Cyclic pyranopterin monophosphate synthase is an enzyme of molybdenum cofactor biosynthesis. The site considered here was a largely hydrophobic surface formed by its helices, bordered by charged side chains and a loop rich in lysine and glycine.

Target sequence: MLHLLSRPLPDMQDKHSPRLTHFNAAGEAAMVDIADKPVTDRLGVARGRITMQPSTWAMIQEGSAKKGDVLGVARLAGIMAVKRTADLIPLCHPLPVTAITVDFRNDTPGEVEIEVRVRTSGRTGVEMEALTGVSVTALTIYDMCKAVDRGMIISDIRVVEKSGGKSGHFRQD

Starting minibinder, 65 residues: GFSPEERKQMIETLKGMIQSNKERLKELKNSDNPKLSPEEQKEMRETIKRIIAYLERMLKRLENQ

Modelled complex:
Amino acid sequence: MLHLLSRPLPDMQDKHSPRLTHFNAAGEAAMVDIADKPVTDRLGVARGRITMQPSTWAMIQEGSAKKGDVLGVARLAGIMAVKRTADLIPLCHPLPVTAITVDFRNDTPGEVEIEVRVRTSGRTGVEMEALTGVSVTALTIYDMCKAVDRGMIISDIRVVEKSGGKSGHFRQD
Amino acid sequence: GFSPEERKQMIETLKGMIQSNKERLKELKNSDNPKLSPEEQKEMRETIKRIIAYLERMLKRLENQ
């Protein structure tokens, strides 16, 4: 296992630019102005699932001890996606992410569960970063294995924990 | 994105993963696995080729930033 992929250093260039407009009454998109919000230590945790034929799952498991296996590649893709969330989700502010982990549970045949945990010292929460990480991790598993399993289903992408914001701690399964 | 040190470590990691998968592919070409049908062996080789292609694209993106 590559320890380096679980502990990326923050991007010190993630501070947002000057004040942005609020979301307007006409329903037009606007970025939330966060210039006056405090910098706090924030956590976001998301989970998701990809289901597959048992034979596809067995192929993934057979390679799981190898450097650069399907799950290892997907972990890296998820980490890269967390760092690019503001590029992908247009109303998200760039954030100085301080820690990213991607974990899998794959002890049930035909199923891989994905969990992404993201921390920042910043002015907004990181739940969108965690959701993006899960989503791209799952898409990468799908894309690597789709030649052998066209019927894989990505499901249950959700925030399971967030903390450090004004609204307090949130947790669900 | 990534700090200069994080980027360097990610590039090294990707290169190691690519090498590992190329070796894995070579091993499959040189031996039969009695637990896998010929079609299953072909599918495994194609999956490994796809992994390598994915890793090479990621490496190129990081080196070109």

All structures and binding outcomes described here were predicted by computation, and none was measured in an assay.

In the starting design, the binder's first helix lay against target Leu76 and the loop residues Lys67 and Gly68. Its second helix ran from target Val148 and Met59, past Met144, Asp143 and Val73, to Met80. Each mutant was made from the best design so far and compared with it.

## Mutant 1: I51Y

Ile51, in the binder's second helix, rested against target Met144. Replacing it with tyrosine was predicted to impair binding, and the mutation was not kept. Tyr51 reached target Val73 and hydrogen-bonded to Asp143, but the binder shifted and lost contacts with target Met59 and Val148. The ring was probably too bulky to fit without displacing the helix.

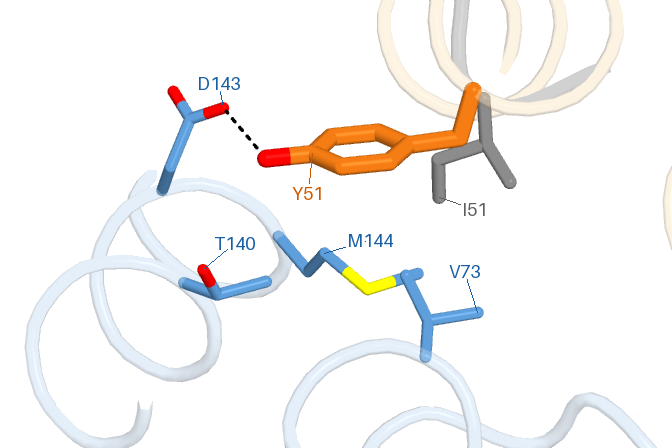
I51Y near target Val73, Thr140, Asp143 and Met144, with the old binder laid onto the new pose, the old side chain gray, the new one orange and target residues blue. The close-ups each come from a single predicted structure, whose polar contacts are dashed; a bond that most other predictions lack is treated as absent in the text.

## Mutant 2: M44E

Met44, also in the second helix, only grazed target Met59 and Glu62. M44E was predicted to be neutral and was not adopted. The new carboxylate lay near the like charge of target Glu62, but this peripheral position apparently tolerated it.

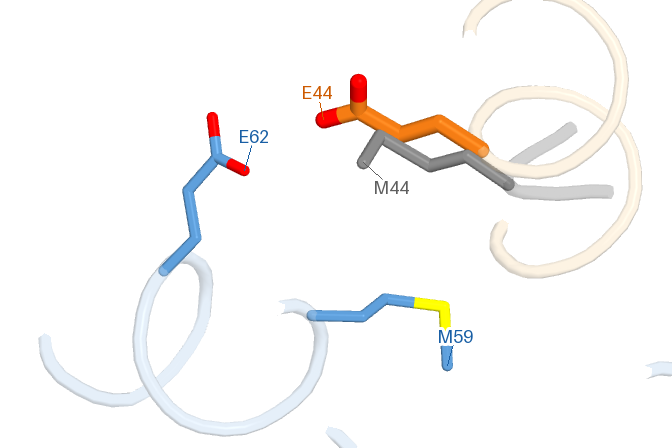
M44E beside target Met59 and Glu62.

## Mutant 3: S20E

In the first helix, Ser20 touched target Lys67 and hydrogen-bonded to its backbone. S20E was expected to leave affinity about the same, so serine stayed. Glu20 lay against target Lys66 instead, and new contacts along the second helix may have offset the lost bond.

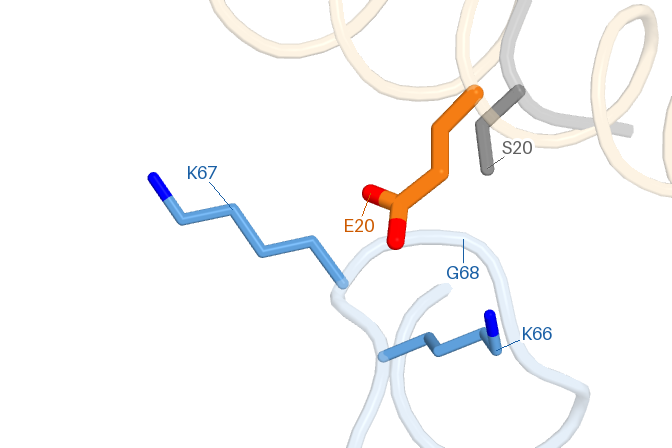
S20E beside target Lys66, Lys67 and Gly68.

## Mutant 4: L14A, S20N, R24Y and M44Q

In the binder's first helix, Leu14 contacted target Leu76, Ser20 bonded to Lys67, and Arg24 brushed Gly63. In the second, Met44 lay at the edge of target Met59 and Glu62. Together the four mutations were predicted to be neutral, and they were set aside. Ala14 and Asn20 made only faint contact, whereas Tyr24 met target Lys66 and Gln44 hydrogen-bonded to target Glu62. Gains and losses may have cancelled.

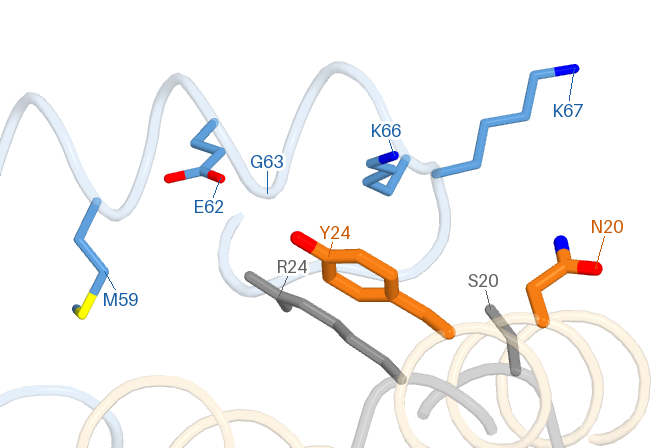
R24Y and S20N with target Met59, Glu62, Gly63, Lys66 and Lys67.

## Mutant 5: G1R, G16E, I51N and Y54S

Binder Gly1 and Gly16 scarcely reached target Lys83 and Lys67, respectively. Ile51 sat against target Met144, while Tyr54 covered target Thr140 and hydrogen-bonded to Asp143. This combination was predicted to be deleterious and was discarded. No reliable model of the complex emerged. Placing small polar residues at the central positions 51 and 54 was a plausible cause, although the four effects could not be separated.

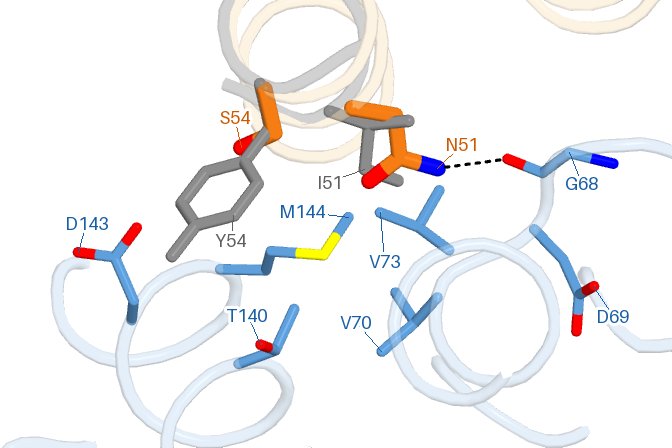
I51N and Y54S with target residues including Val73, Thr140, Asp143 and Met144.

## Mutant 6: E43D

Glu43, early in the second helix, leaned on target Val148. Shortening it to aspartate was expected to enhance affinity, and this mutant became the best design so far. Asp43 retained both the charge and the contact with Val148, so the contacts did not explain the gain.

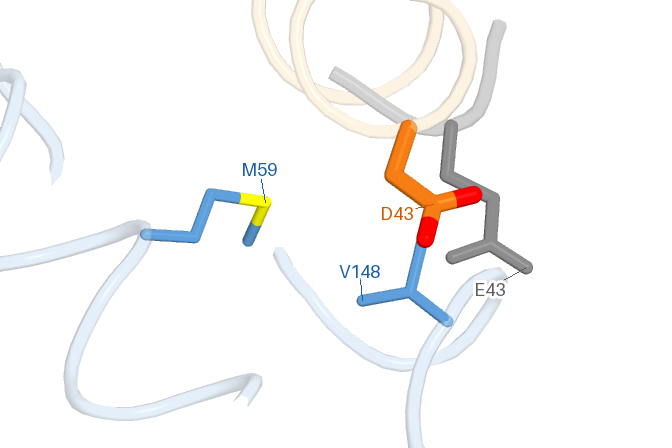
E43D near target Met59 and Val148.

## Mutant 7: R24K

Binder Arg24 now lay against target Lys66. With lysine in its place, the mutant was predicted to bind more weakly, and arginine was retained. Lys24 formed a salt bridge with target Asp69, but binder Ser20 lost its hold on Lys67. The new ion pair may have come at the cost of a poorer fit along the target loop.

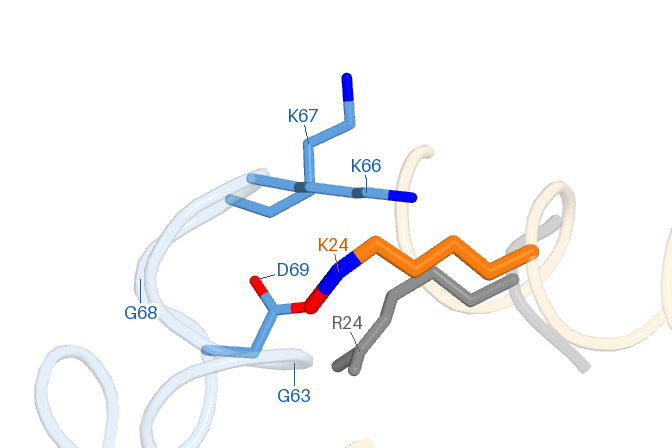
R24K with target Gly63 and Lys66 through Asp69.

## Mutant 8: M58F

Met58, late in the second helix, nestled among target Leu76, Ala77 and Met80. M58F was predicted to impair binding severely and was dropped. Phe58 still touched Leu76 and Met80 but missed Ala77, and binder Arg50 lost its bonds to target Asp143. A rigid ring probably could not follow this surface as flexible methionine had.

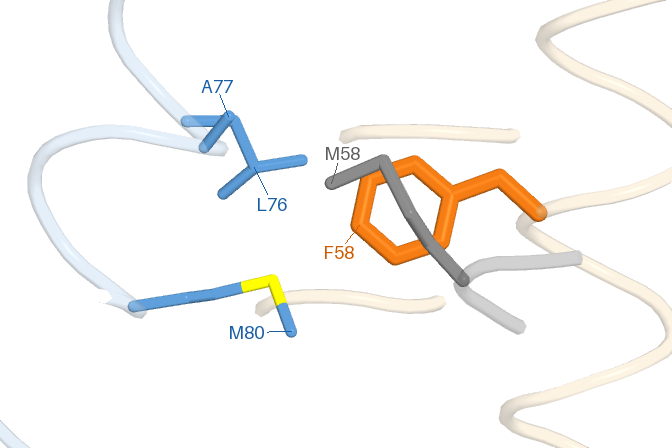
M58F against target Leu76, Ala77 and Met80.

## Mutant 9: D43L

Binder Asp43 was in contact with target Val148. Exchanging it for leucine was expected to reduce affinity, so aspartate remained. Despite being more hydrophobic, Leu43 hardly reached Val148, and binder Leu14 and Met44 lost contacts too. Together with E43D, this suggested that a short acidic side chain suited the position.

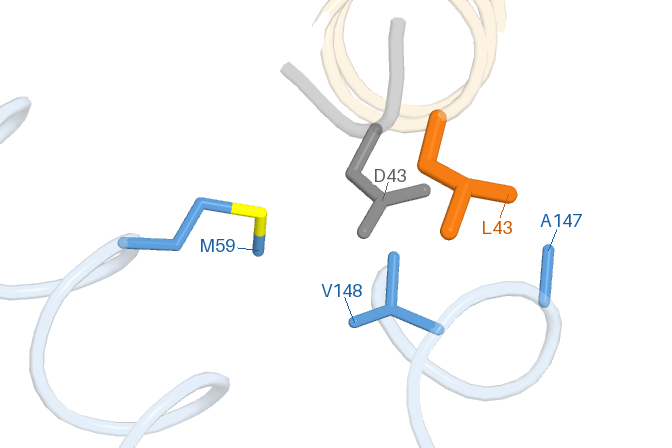
D43L near target Met59, Ala147 and Val148.

## Mutant 10: L55Q

Leu55, in the second helix, made hydrophobic contact with target Val73. The change to glutamine was predicted to be strongly deleterious and was rejected. The binder could no longer be placed with confidence. A likely reason was the cost of burying an amide against a side chain that offered no hydrogen-bonding partner.

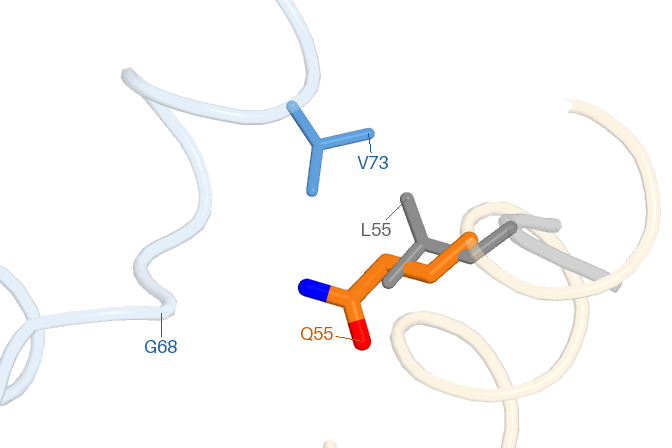
L55Q with target Gly68 and Val73.

## Mutant 11: T47V

Thr47, in the second helix, touched target Met59. T47V was predicted to improve binding and joined E43D in the best design so far. Val47 contacted both Met59 and Val148 of the target. Valine resembles threonine in shape but has a methyl in place of the hydroxyl, which probably suited these nonpolar neighbours without crowding them.

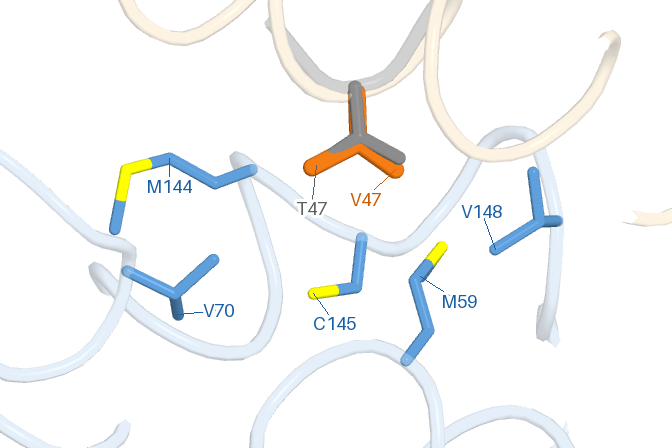
T47V among target Met59, Val70, Met144, Cys145 and Val148.

## Mutant 12: R24K

Lysine was tried again at binder position 24, where arginine still rested on target Lys66. In this background too, the mutation was expected to reduce affinity and was not kept. Lys24 merely skimmed target Gly63 and Asp69, with no salt bridge. Both lysine mutants lacked the Lys66 contact, suggesting that arginine's longer reach was useful.

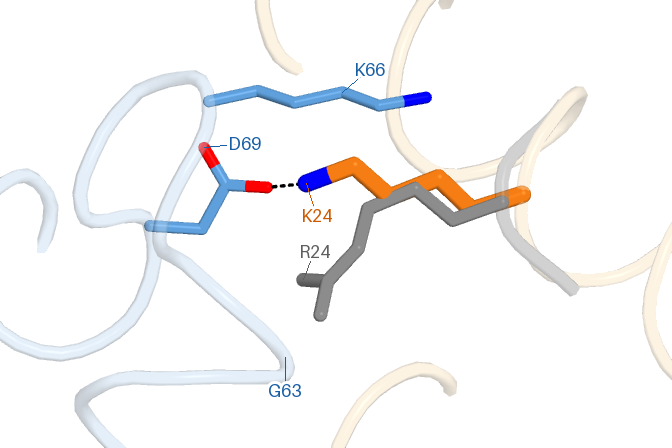
R24K near target Gly63, Lys66 and Asp69.

## Mutant 13: M17A, I51Y, L55G and R61Q

Binder Met17 touched target Gly68 and Leu76, Ile51 touched target Val70 and Met144, and Leu55 met target Val73. Binder Arg61 had no consistent partner. The mutant was predicted to bind far more weakly and was abandoned. Its position on the target was uncertain. Removing hydrophobic bulk from both helices while enlarging residue 51 probably spoiled the fit, though no single mutation could be blamed.

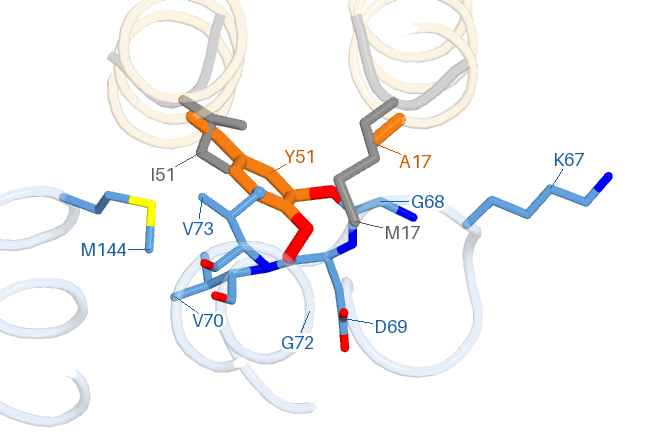
I51Y and M17A with target residues including Gly68, Val70, Val73 and Met144.

## Mutant 14: M17N, M44V, R50L and I51F

Binder Met17 and Ile51 had the contacts just described, and Met44 lay against target Met59 and Glu62. Arg50 touched target Met144 and held Asp143 through a salt bridge and a hydrogen bond to its backbone, while sitting near the like charge of Lys146. These mutations were expected to reduce affinity greatly and were not retained. No dependable bound arrangement was found. A ring at position 51 may again have interfered, but the other changes could also have contributed.

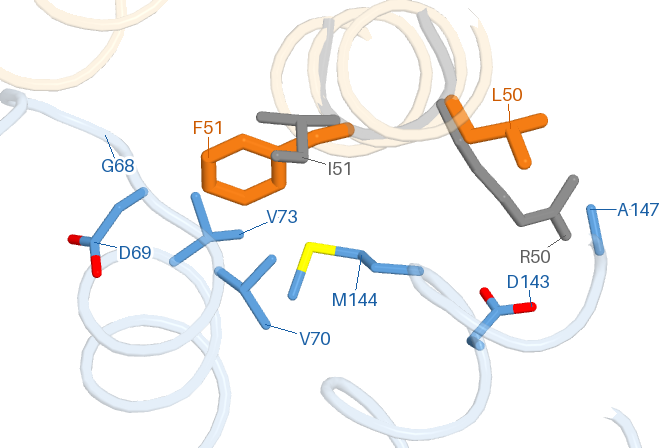
R50L and I51F, with the mutant laid onto the earlier design's pose, near target Val70, Val73, Asp143 and Met144.

## Mutant 15: M44Q, R50A, I51M and R61E

All four positions lay in the binder's second helix. Met44 contacted target Met59 and Glu62, Arg50 paired with target Asp143, Ile51 met target Val70 and Met144, and Arg61 lacked a steady contact. The combination was predicted to be beneficial and became the best design so far.

Met51 spread across target Asp69, Val70, Val73 and Met144, while Glu61 touched target Met80 and formed a salt bridge with Arg84. Gln44 stayed against target Met59. Ala50 kept contact with target Met144, giving up the bonds to Asp143 but also removing a positive charge near Lys146. Fuller packing and better charge matching may both have helped, but none of these mutations was tested alone.

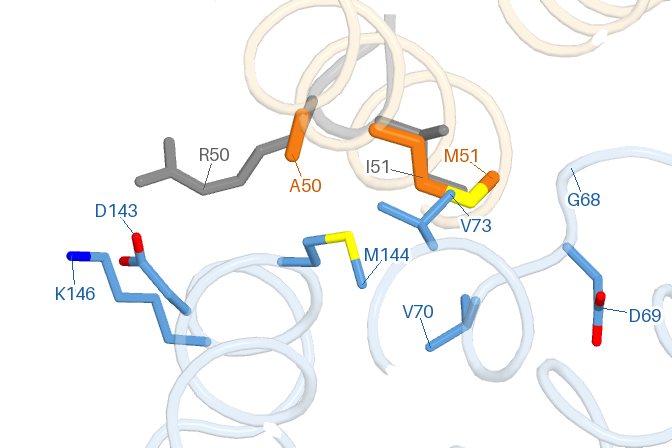
I51M and R50A with target residues including Asp69, Val70, Val73, Asp143, Met144 and Lys146.

## Mutant 16: A50F

The methyl group of binder Ala50 sat against target Met144. Enlarging it to phenylalanine was predicted to impair binding, so alanine was kept. Phe50 added contact with target Asp143, but binder Tyr54 lost its hydrogen bond to that residue and its contact with Met144, and Val47 parted from target Cys145. The ring seemed to gain its place at its neighbours' expense.

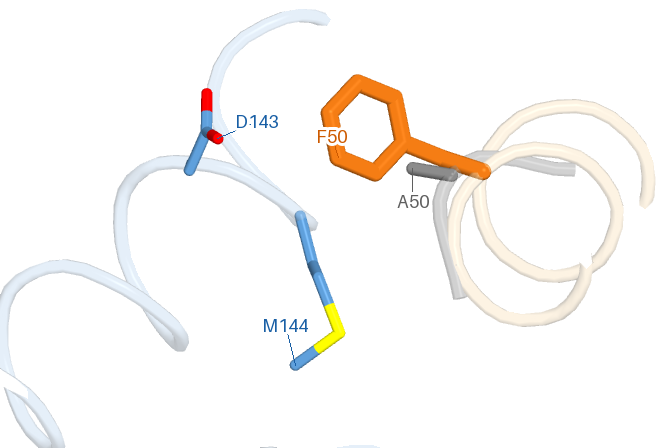
A50F beside target Asp143 and Met144.

## The final design

Mutant 15 was the best design overall. It carried E43D, M44Q, T47V, R50A, I51M and R61E, and was predicted to bind far more tightly than the starting design, in a confidently modelled complex.

Final sequence: GFSPEERKQMIETLKGMIQSNKERLKELKNSDNPKLSPEEQKDQREVIKAMIAYLERMLKELENQ

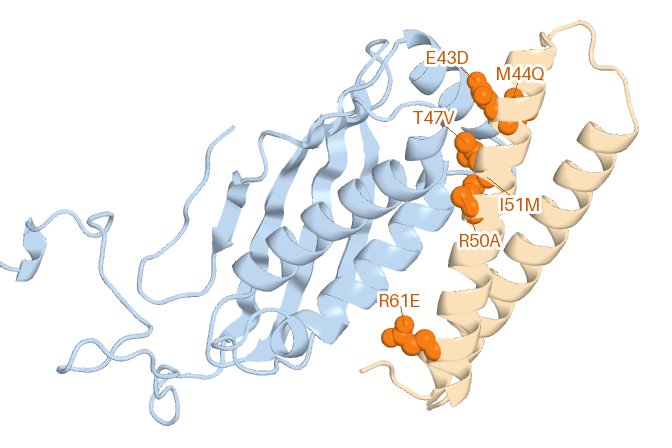
The final complex, with the target pale blue, the binder pale orange and side chains that differ from the start as orange spheres.

## What this target wants from a binder

The predictions favored a second helix with a face of aliphatic and flexible hydrophobic side chains: Val47 against target Met59 and Cys145, Met51 and Leu55 around target Val73, and Met58 among target Leu76, Ala77 and Met80. Binder Tyr54 added a hydrogen bond to target Asp143. Aspartate was preferred at position 43, while Gln44, Ala50, Met51 and Glu61, the last facing target Arg84, were favored as a set. In the unchanged first helix, Leu14 and Met17 covered target Leu76, and Ser20, Asn21 and Arg24 held the target loop.

The predictions disfavored aromatic rings at binder positions 50, 51 and 58, a polar amide at 55, leucine at 43 and lysine at 24. They generally favored side chains that fitted the surface while preserving their neighbours' contacts, since an added hydrogen bond or salt bridge did not by itself ensure better predicted binding.